Interviewer: The target is the phage XkdN-like tail assembly chaperone (TAC) from Aneurinibacillus, or possibly one domain of it: MAIVNIQDVIAKRKAKVEEKIATVYIPSLEGEIKIKAPSREDLREYDHALVYERTKENDSEVLQKATEKIILRNVVEPNLKDKDLIEALGCKKNPSAVVQEFFEVVEIPQVALFILNLAGRDNAAPVRLVDDLKN

The starting binder is an antibody Fv: VH: QVQLQQSGPRLVRPSQTLSLTCAISGDSITNIFVYWSWIRQSPSRGLEWLGRTFYIDEWKNDYAVSVKSRITVNPDTSRNQFTLQLNSVTPEDTALYYCARKSLYLIDMGKDYWGQGTLVTVSS VL: QSALTQPASVSGSPGQSITISCTGTSSDLEKTLDVTWYQQHPDKAPKVLLYYGVIRPSGVSSRFSGSKSGNTASLTISGLQAEDQADYHCSSDGKEDFLVFGGGTKLTVL

This is the structural model for those sequences.
Amino acid sequence: MAIVNIQDVIAKRKAKVEEKIATVYIPSLEGEIKIKAPSREDLREYDHALVYERTKENDSEVLQKATEKIILRNVVEPNLKDKDLIEALGCKKNPSAVVQEFFEVVEIPQVALFILNLAGRDNAAPVRLVDDLKN
Amino acid sequence: QVQLQQSGPRLVRPSQTLSLTCAISGDSITNIFVYWSWIRQSPSRGLEWLGRTFYIDEWKNDYAVSVKSRITVNPDTSRNQFTLQLNSVTPEDTALYYCARKSLYLIDMGKDYWGQGTLVTVSS
Amino acid sequence: QSALTQPASVSGSPGQSITISCTGTSSDLEKTLDVTWYQQHPDKAPKVLLYYGVIRPSGVSSRFSGSKSGNTASLTISGLQAEDQADYHCSSDGKEDFLVFGGGTKLTVL
């Protein structure tokens, strides 16, 4: 095992960024959308909502809002922030409601799951010590 | 590989306190993305959620309305375990008791972990 | 009283499809996404089959599928196999409790 080389790290990070888009099929729309991996900032905000914004009275609402926000920010095509789309769906006064109008209720957590998986949160290899210090 | 190991007495007399322990391996009781829960099962009432403990800045508890006046769920961070105390038991509290780890994180929600179950009989 | 109603039993022959319903006592299920289905074999703890009504965990066969219409969630098992003989439970958020279960359904494979 060898210490990482900086140029190899730079190459790996550039390739990783470029490979983080996927296409998913949405049954209710009989069509496809494109999603991207969330940024570190999006993931931090999602985790913050799950940990710190919940109360007894708003637990489900906070989780639902966090899920919808990660969708709104990470669906690449179509543009869910398009002004004509927002007006057509009746969301002009509340643009964040576009997710609820665009997708069926049961589709929302599924789309969020695909987006979160693109970040590699479930598929990343674990970090480990090279020399187990207990030995 | 999370495992939950239950222990505690299997026979309790009416009016006494039922006390069960759930020891956790492969995870920390302070995991902020999980609820540490107690659930029981009987032929007459099926599965019943009793309550949970969890850590978000401080330890918090939620209890089912039906047992709220009698139940306490306590974490023990030093032993990485949590307990159920159910006071003033009656024969209607006879059931198979489970502890469970329930994730609130969307990616992990399908990965419930349950203890092996403890059949507790409340009888004189 | 249980907030979720399931049939007490259902049966089917190998290769058939069966559906188990889970209905709220009011409009409770219309407003929630958090419906979970469990499979329970004798002397075993329940195992998650579906969460959010439709999402299969890794390792759960695609023969299990879910749907929700109005105040009723449904679990469908296609291509019924002997191993599917078990108890099936639904759960959801309740009005006062954070988790409520249906009464359970015993599936018999004939």

Where does it sit?

Designer: On a mostly helical surface. H: and L: mark the binder's heavy and light chains, each numbered sequentially, and unprefixed residues are the target's. The heavy chain covers Y46 to R54 and A112 to D122, while the light chain meets S60 and V105 to L113. Every structure and outcome here is computed, and none is measured.

Interviewer: L:V54, in CDR-L2, rests against V106 and Q110. Suppose V to L at position L:54 were present. Would the binder be poorer?

Designer: No, it is predicted to be about as good. Leucine meets the same residues, so its extra carbon seems to add little. The start remains the working design.

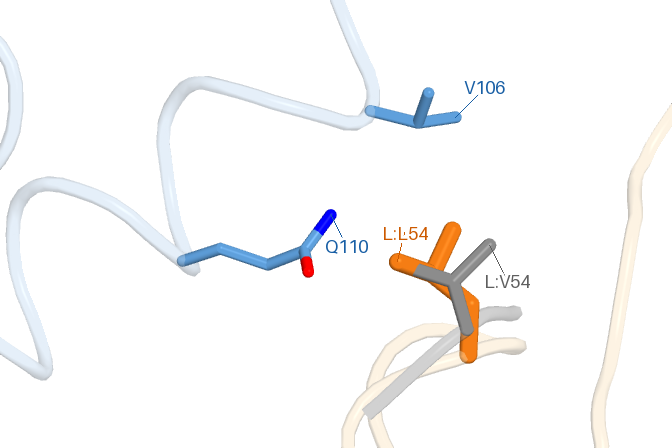
V to L at position L:54, with the old side chain gray, the new one orange, and target V106 and Q110 blue. Only one of the repeated predictions is pictured each time, with dashes for its possible hydrogen bonds; the description keeps to bonds found in a majority of the models.

Interviewer: L:L33, in CDR-L1, lies against V105 and P109, and framework L:Y51 grazes L113. What is your estimate for L to T at position L:33 with Y to R at position L:51?

Designer: Binding is preserved, by this estimate. Threonine only brushes S60 and Q64, and arginine finds no lasting partner. New contacts from H:I32 and H:I56 to R54 may compensate. Neither substitution is kept.

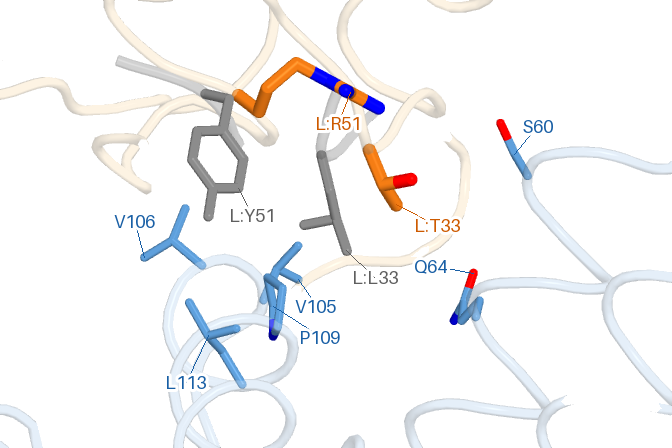
L to T at position L:33 and Y to R at position L:51, with target S60, Q64, V105, P109 and L113.

Interviewer: H:R52, in CDR-H2, just reaches D59. Does R to N at position H:52 weaken binding?

Designer: Yes, it is predicted to, though the complex cannot be modelled with confidence. A short, neutral side chain plausibly loses the attraction to acidic D59. Arginine stays.

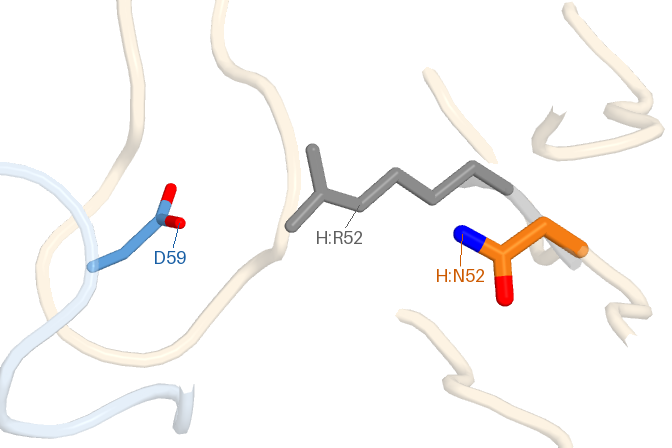
R to N at position H:52, with target D59.

Interviewer: H:D108, in CDR-H3, has no consistent target contact. Would D to K at position H:108 make a poorer binder?

Designer: Yes, a poorer one is expected, so aspartate stays. The binder's placement is uncertain, and contacts offer no explanation. Reversing the charge might disturb the loop itself.

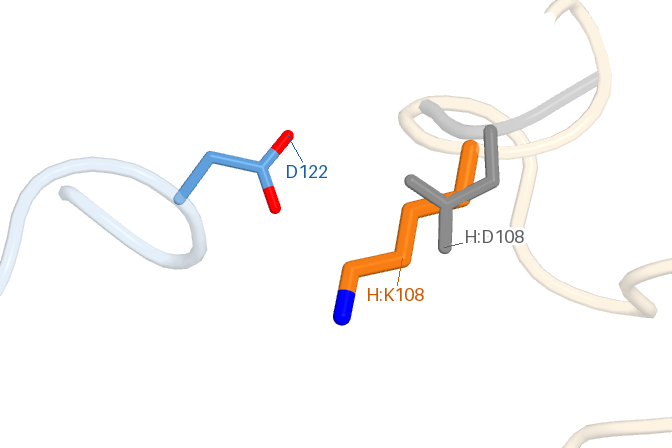
D to K at position H:108, with target D122.

Interviewer: L:G53, in CDR-L2, also lacks a regular partner. Does G to L at position L:53 strengthen, weaken or preserve binding?

Designer: Strengthens, by this estimate, and it joins the working design. Leucine only skims V106, while L:D34 comes near the like-charged D59, so the contacts hardly explain the gain. Replacing flexible glycine may steady the loop.

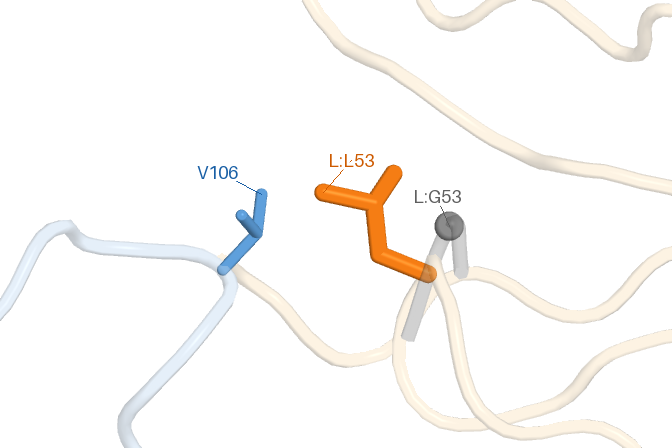
G to L at position L:53, with target V106.

Interviewer: L:F98, in CDR-L3, leans on K56. Does F to P at position L:98 weaken binding?

Designer: No, predicted binding strengthens, and proline is carried forward. It still meets K56, as framework H:D62 now does. H:R52 forms a salt bridge with D59, and the H:L104 backbone hydrogen-bonds to R54, although some heavy-chain packing on D47, L50 and L113 goes. Proline's rigidity may favor a fit that engages these charged residues.

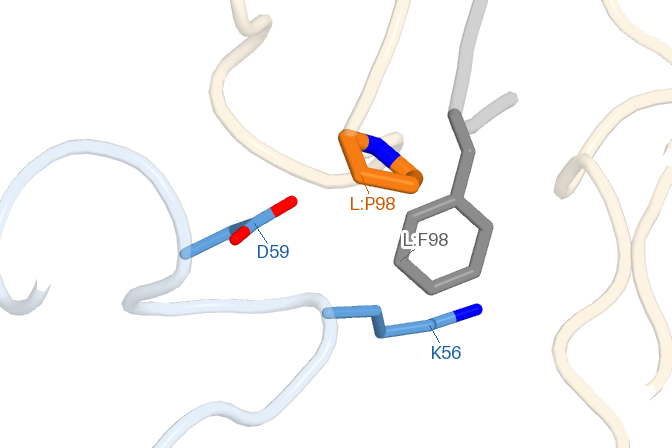
F to P at position L:98, with target K56 and D59.

Interviewer: H:M109, in CDR-H3, contacts L63, and L:P98 contacts K56. Suppose a candidate had M to F at position H:109 and P to Q at position L:98. Would it be poorer?

Designer: Yes, far poorer in the prediction, so both are dropped. Phenylalanine scarcely reaches L63, glutamine loses K56, and the D59 salt bridge and the backbone bond to R54 disappear. Either the bulky ring or a looser loop could be responsible.

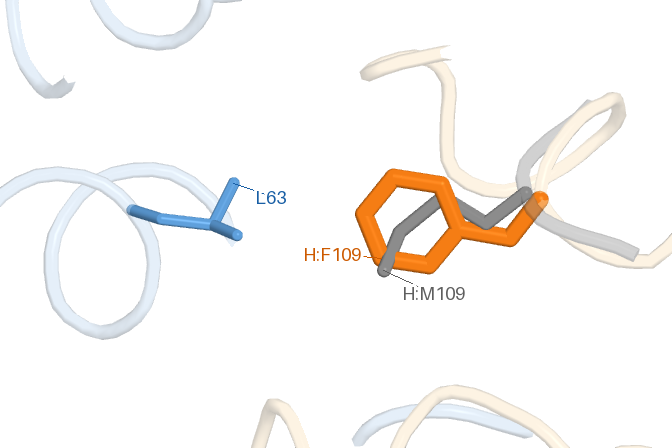
M to F at position H:109, with target L63.

Interviewer: H:R52 pairs with D59, and H:D57, in the same loop, brushes Y52. What is your estimate for R to L at position H:52 with D to G at position H:57?

Designer: Binding weakens greatly, by this estimate, and neither is kept. Neither new residue holds a target contact. H:Y35 picks up a hydrogen bond to D59, apparently a poor replacement for a charge pair, though glycine could also loosen the loop.

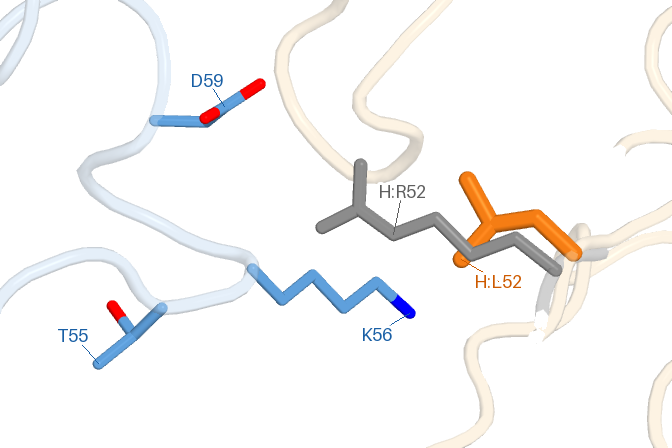
R to L at position H:52, with target T55, K56 and D59.

Interviewer: L:P98 sits against K56. Does P to A at position L:98 weaken binding?

Designer: Yes, in the model it does. Alanine keeps only a glancing contact with K56, which suggests that proline's ring supplies useful packing as well as restraint. Proline stays.

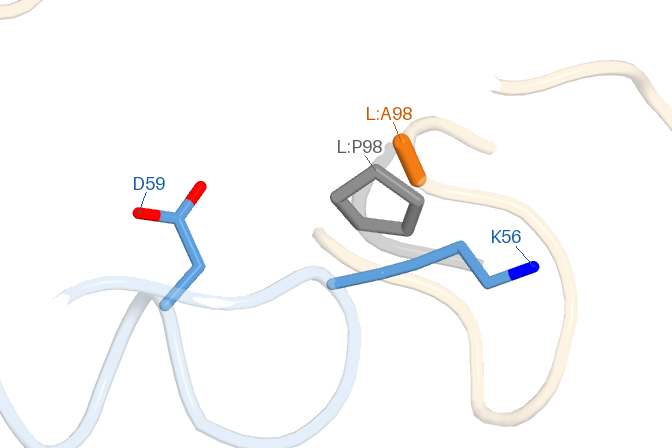
P to A at position L:98, with target K56 and D59.

Interviewer: L:I55, in CDR-L2, covers P109 and L113. Would I to L at position L:55 make a poorer binder?

Designer: No, a better one is predicted, and this candidate becomes the working design. Leucine keeps both contacts and adds Q110. The side chains are the same size, so moving the branch point probably improves the fit against the helix.

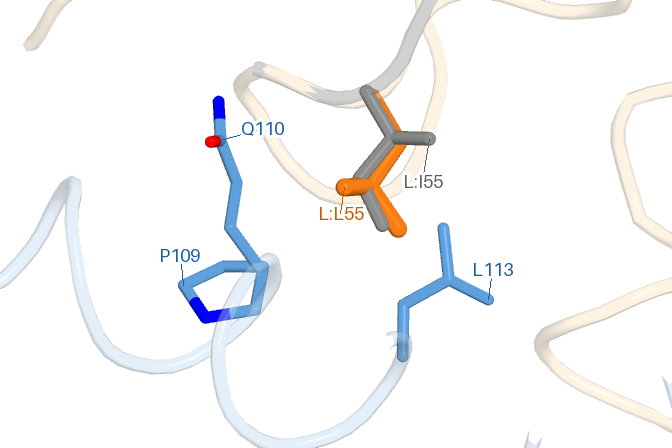
I to L at position L:55, with target P109, Q110 and L113.

Interviewer: H:R52 bridges to D59, and H:I56, also in CDR-H2, rests on V51 and Y52. How do you estimate R to S at position H:52 with I to V at position H:56?

Designer: Computed binding is much weaker, so the pair is set aside. Valine retains V51 and Y52, whereas serine loses D59. That points toward the serine, but this candidate cannot separate the two.

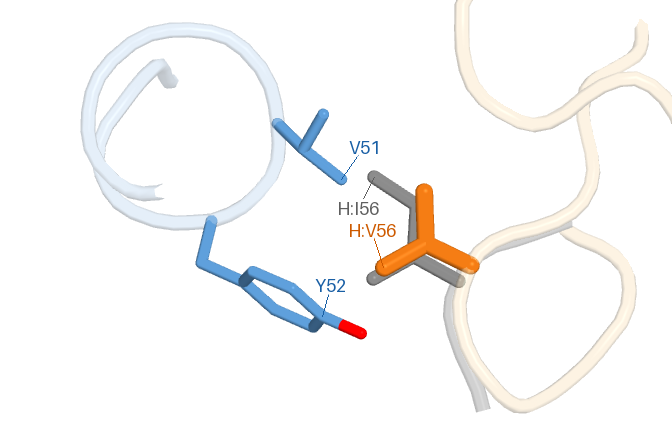
I to V at position H:56, with target V51 and Y52.

Interviewer: Does R to S at position H:52 alone, replacing that same partner of D59, weaken binding?

Designer: Yes, a large loss is predicted without the valine too. The salt bridge goes, along with the H:L104 backbone bond to R54. Arginine's reach and charge likely anchor this region, and it stays.

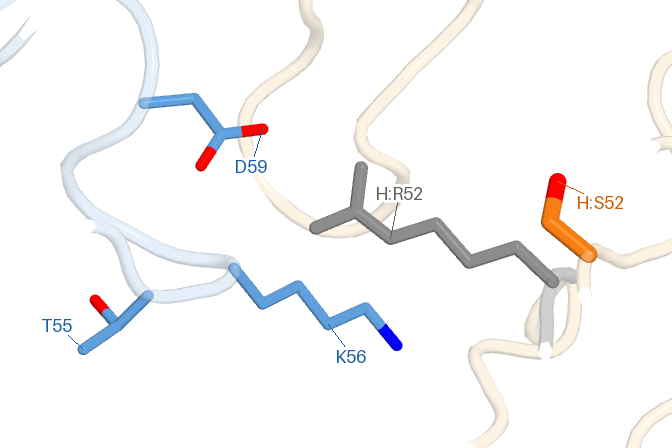
R to S at position H:52, with target T55, K56 and D59.

Interviewer: L:L55 touches P109, Q110 and L113. Suppose L to F at position L:55 were present. Would the binder be poorer?

Designer: Yes, it is expected to be far poorer. Phenylalanine touches the same residues, so its partners alone do not explain it. A broad, rigid ring may fit badly here. Leucine is retained.

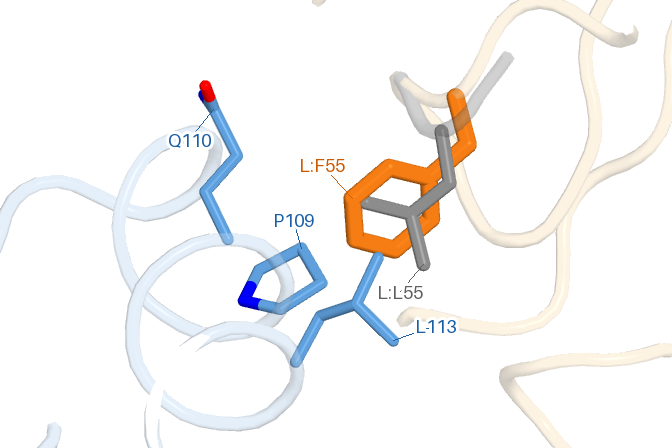
L to F at position L:55, with target P109, Q110 and L113.

Interviewer: H:F33, in CDR-H1, lies on V51. Does F to Y at position H:33 strengthen, weaken or preserve binding?

Designer: Preserves it, by this estimate. The ring still meets V51, and the hydroxyl seems to find no target partner. Elsewhere, L:Y52 gains T67 while H:I107 loses D122. The working design is unchanged.

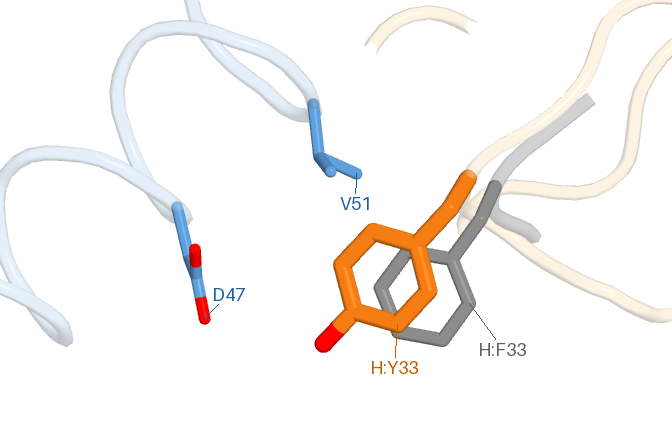
F to Y at position H:33, with target D47 and V51.

Interviewer: H:I56 contacts V51 and Y52. H:L104, in CDR-H3, contacts V51 and bonds to R54 through its backbone. Does I to V at position H:56 with L to V at position H:104 weaken binding?

Designer: No, modelled binding strengthens, and both are kept. H:V56 holds the same partners, and H:V104 gives up V51 but keeps the backbone bond. L:L53 now meets V105, while L:D34 again approaches the like-charged D59. Smaller side chains may let the binder settle better, but neither substitution can take the credit alone.

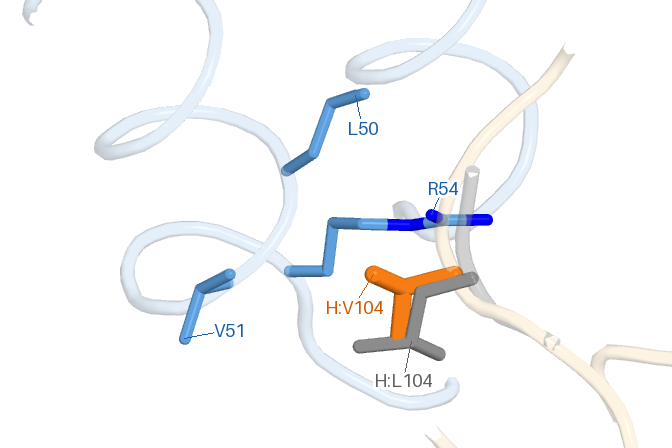
L to V at position H:104, with target L50, V51 and R54.

Interviewer: Which candidate is best overall?

Designer: That one, with L:L53, L:L55, L:P98, H:V56 and H:V104. It is predicted to bind far better than the start.

Its sequence is: VH: QVQLQQSGPRLVRPSQTLSLTCAISGDSITNIFVYWSWIRQSPSRGLEWLGRTFYVDEWKNDYAVSVKSRITVNPDTSRNQFTLQLNSVTPEDTALYYCARKSVYLIDMGKDYWGQGTLVTVSS VL: QSALTQPASVSGSPGQSITISCTGTSSDLEKTLDVTWYQQHPDKAPKVLLYYLVLRPSGVSSRFSGSKSGNTASLTISGLQAEDQADYHCSSDGKEDPLVFGGGTKLTVL

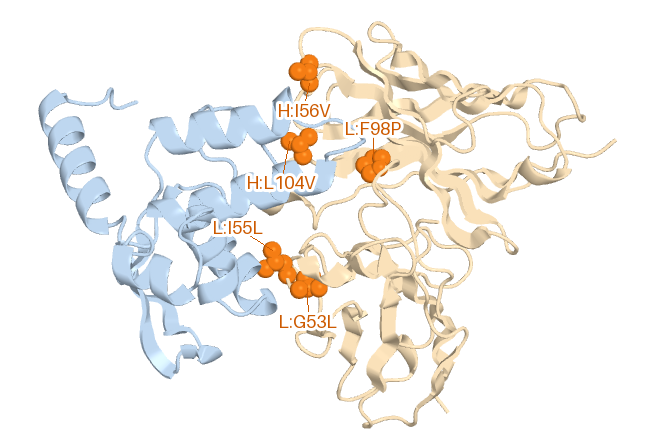
The final complex, with the target pale blue, the binder pale orange, and side chains that differ from the start as orange spheres.

Interviewer: What does this target want from a binder?

Designer: The predictions favor charged and polar partners from R54 to Q64. The best-supported is H:R52, pairing with D59. Around it, L:D97 pairs with K56, L:D93 hydrogen-bonds to S60, and L:P98 fits a compact ring against K56 and D59.

On the helices they favor moderately sized hydrophobic side chains: leucine at L:55 against P109, Q110 and L113, leucine at L:53 beside V105, and valine at H:56 against V51 and Y52, together with valine at H:104. H:Y105 lies along Y46, D47 and L50, and H:I107 meets L113, R121 and D122, though no candidate tests either.

They disfavor replacing H:R52 or L:P98, placing phenylalanine at L:55, and putting lysine at H:108. Slightly larger side chains at L:54 or H:33 bring no predicted gain.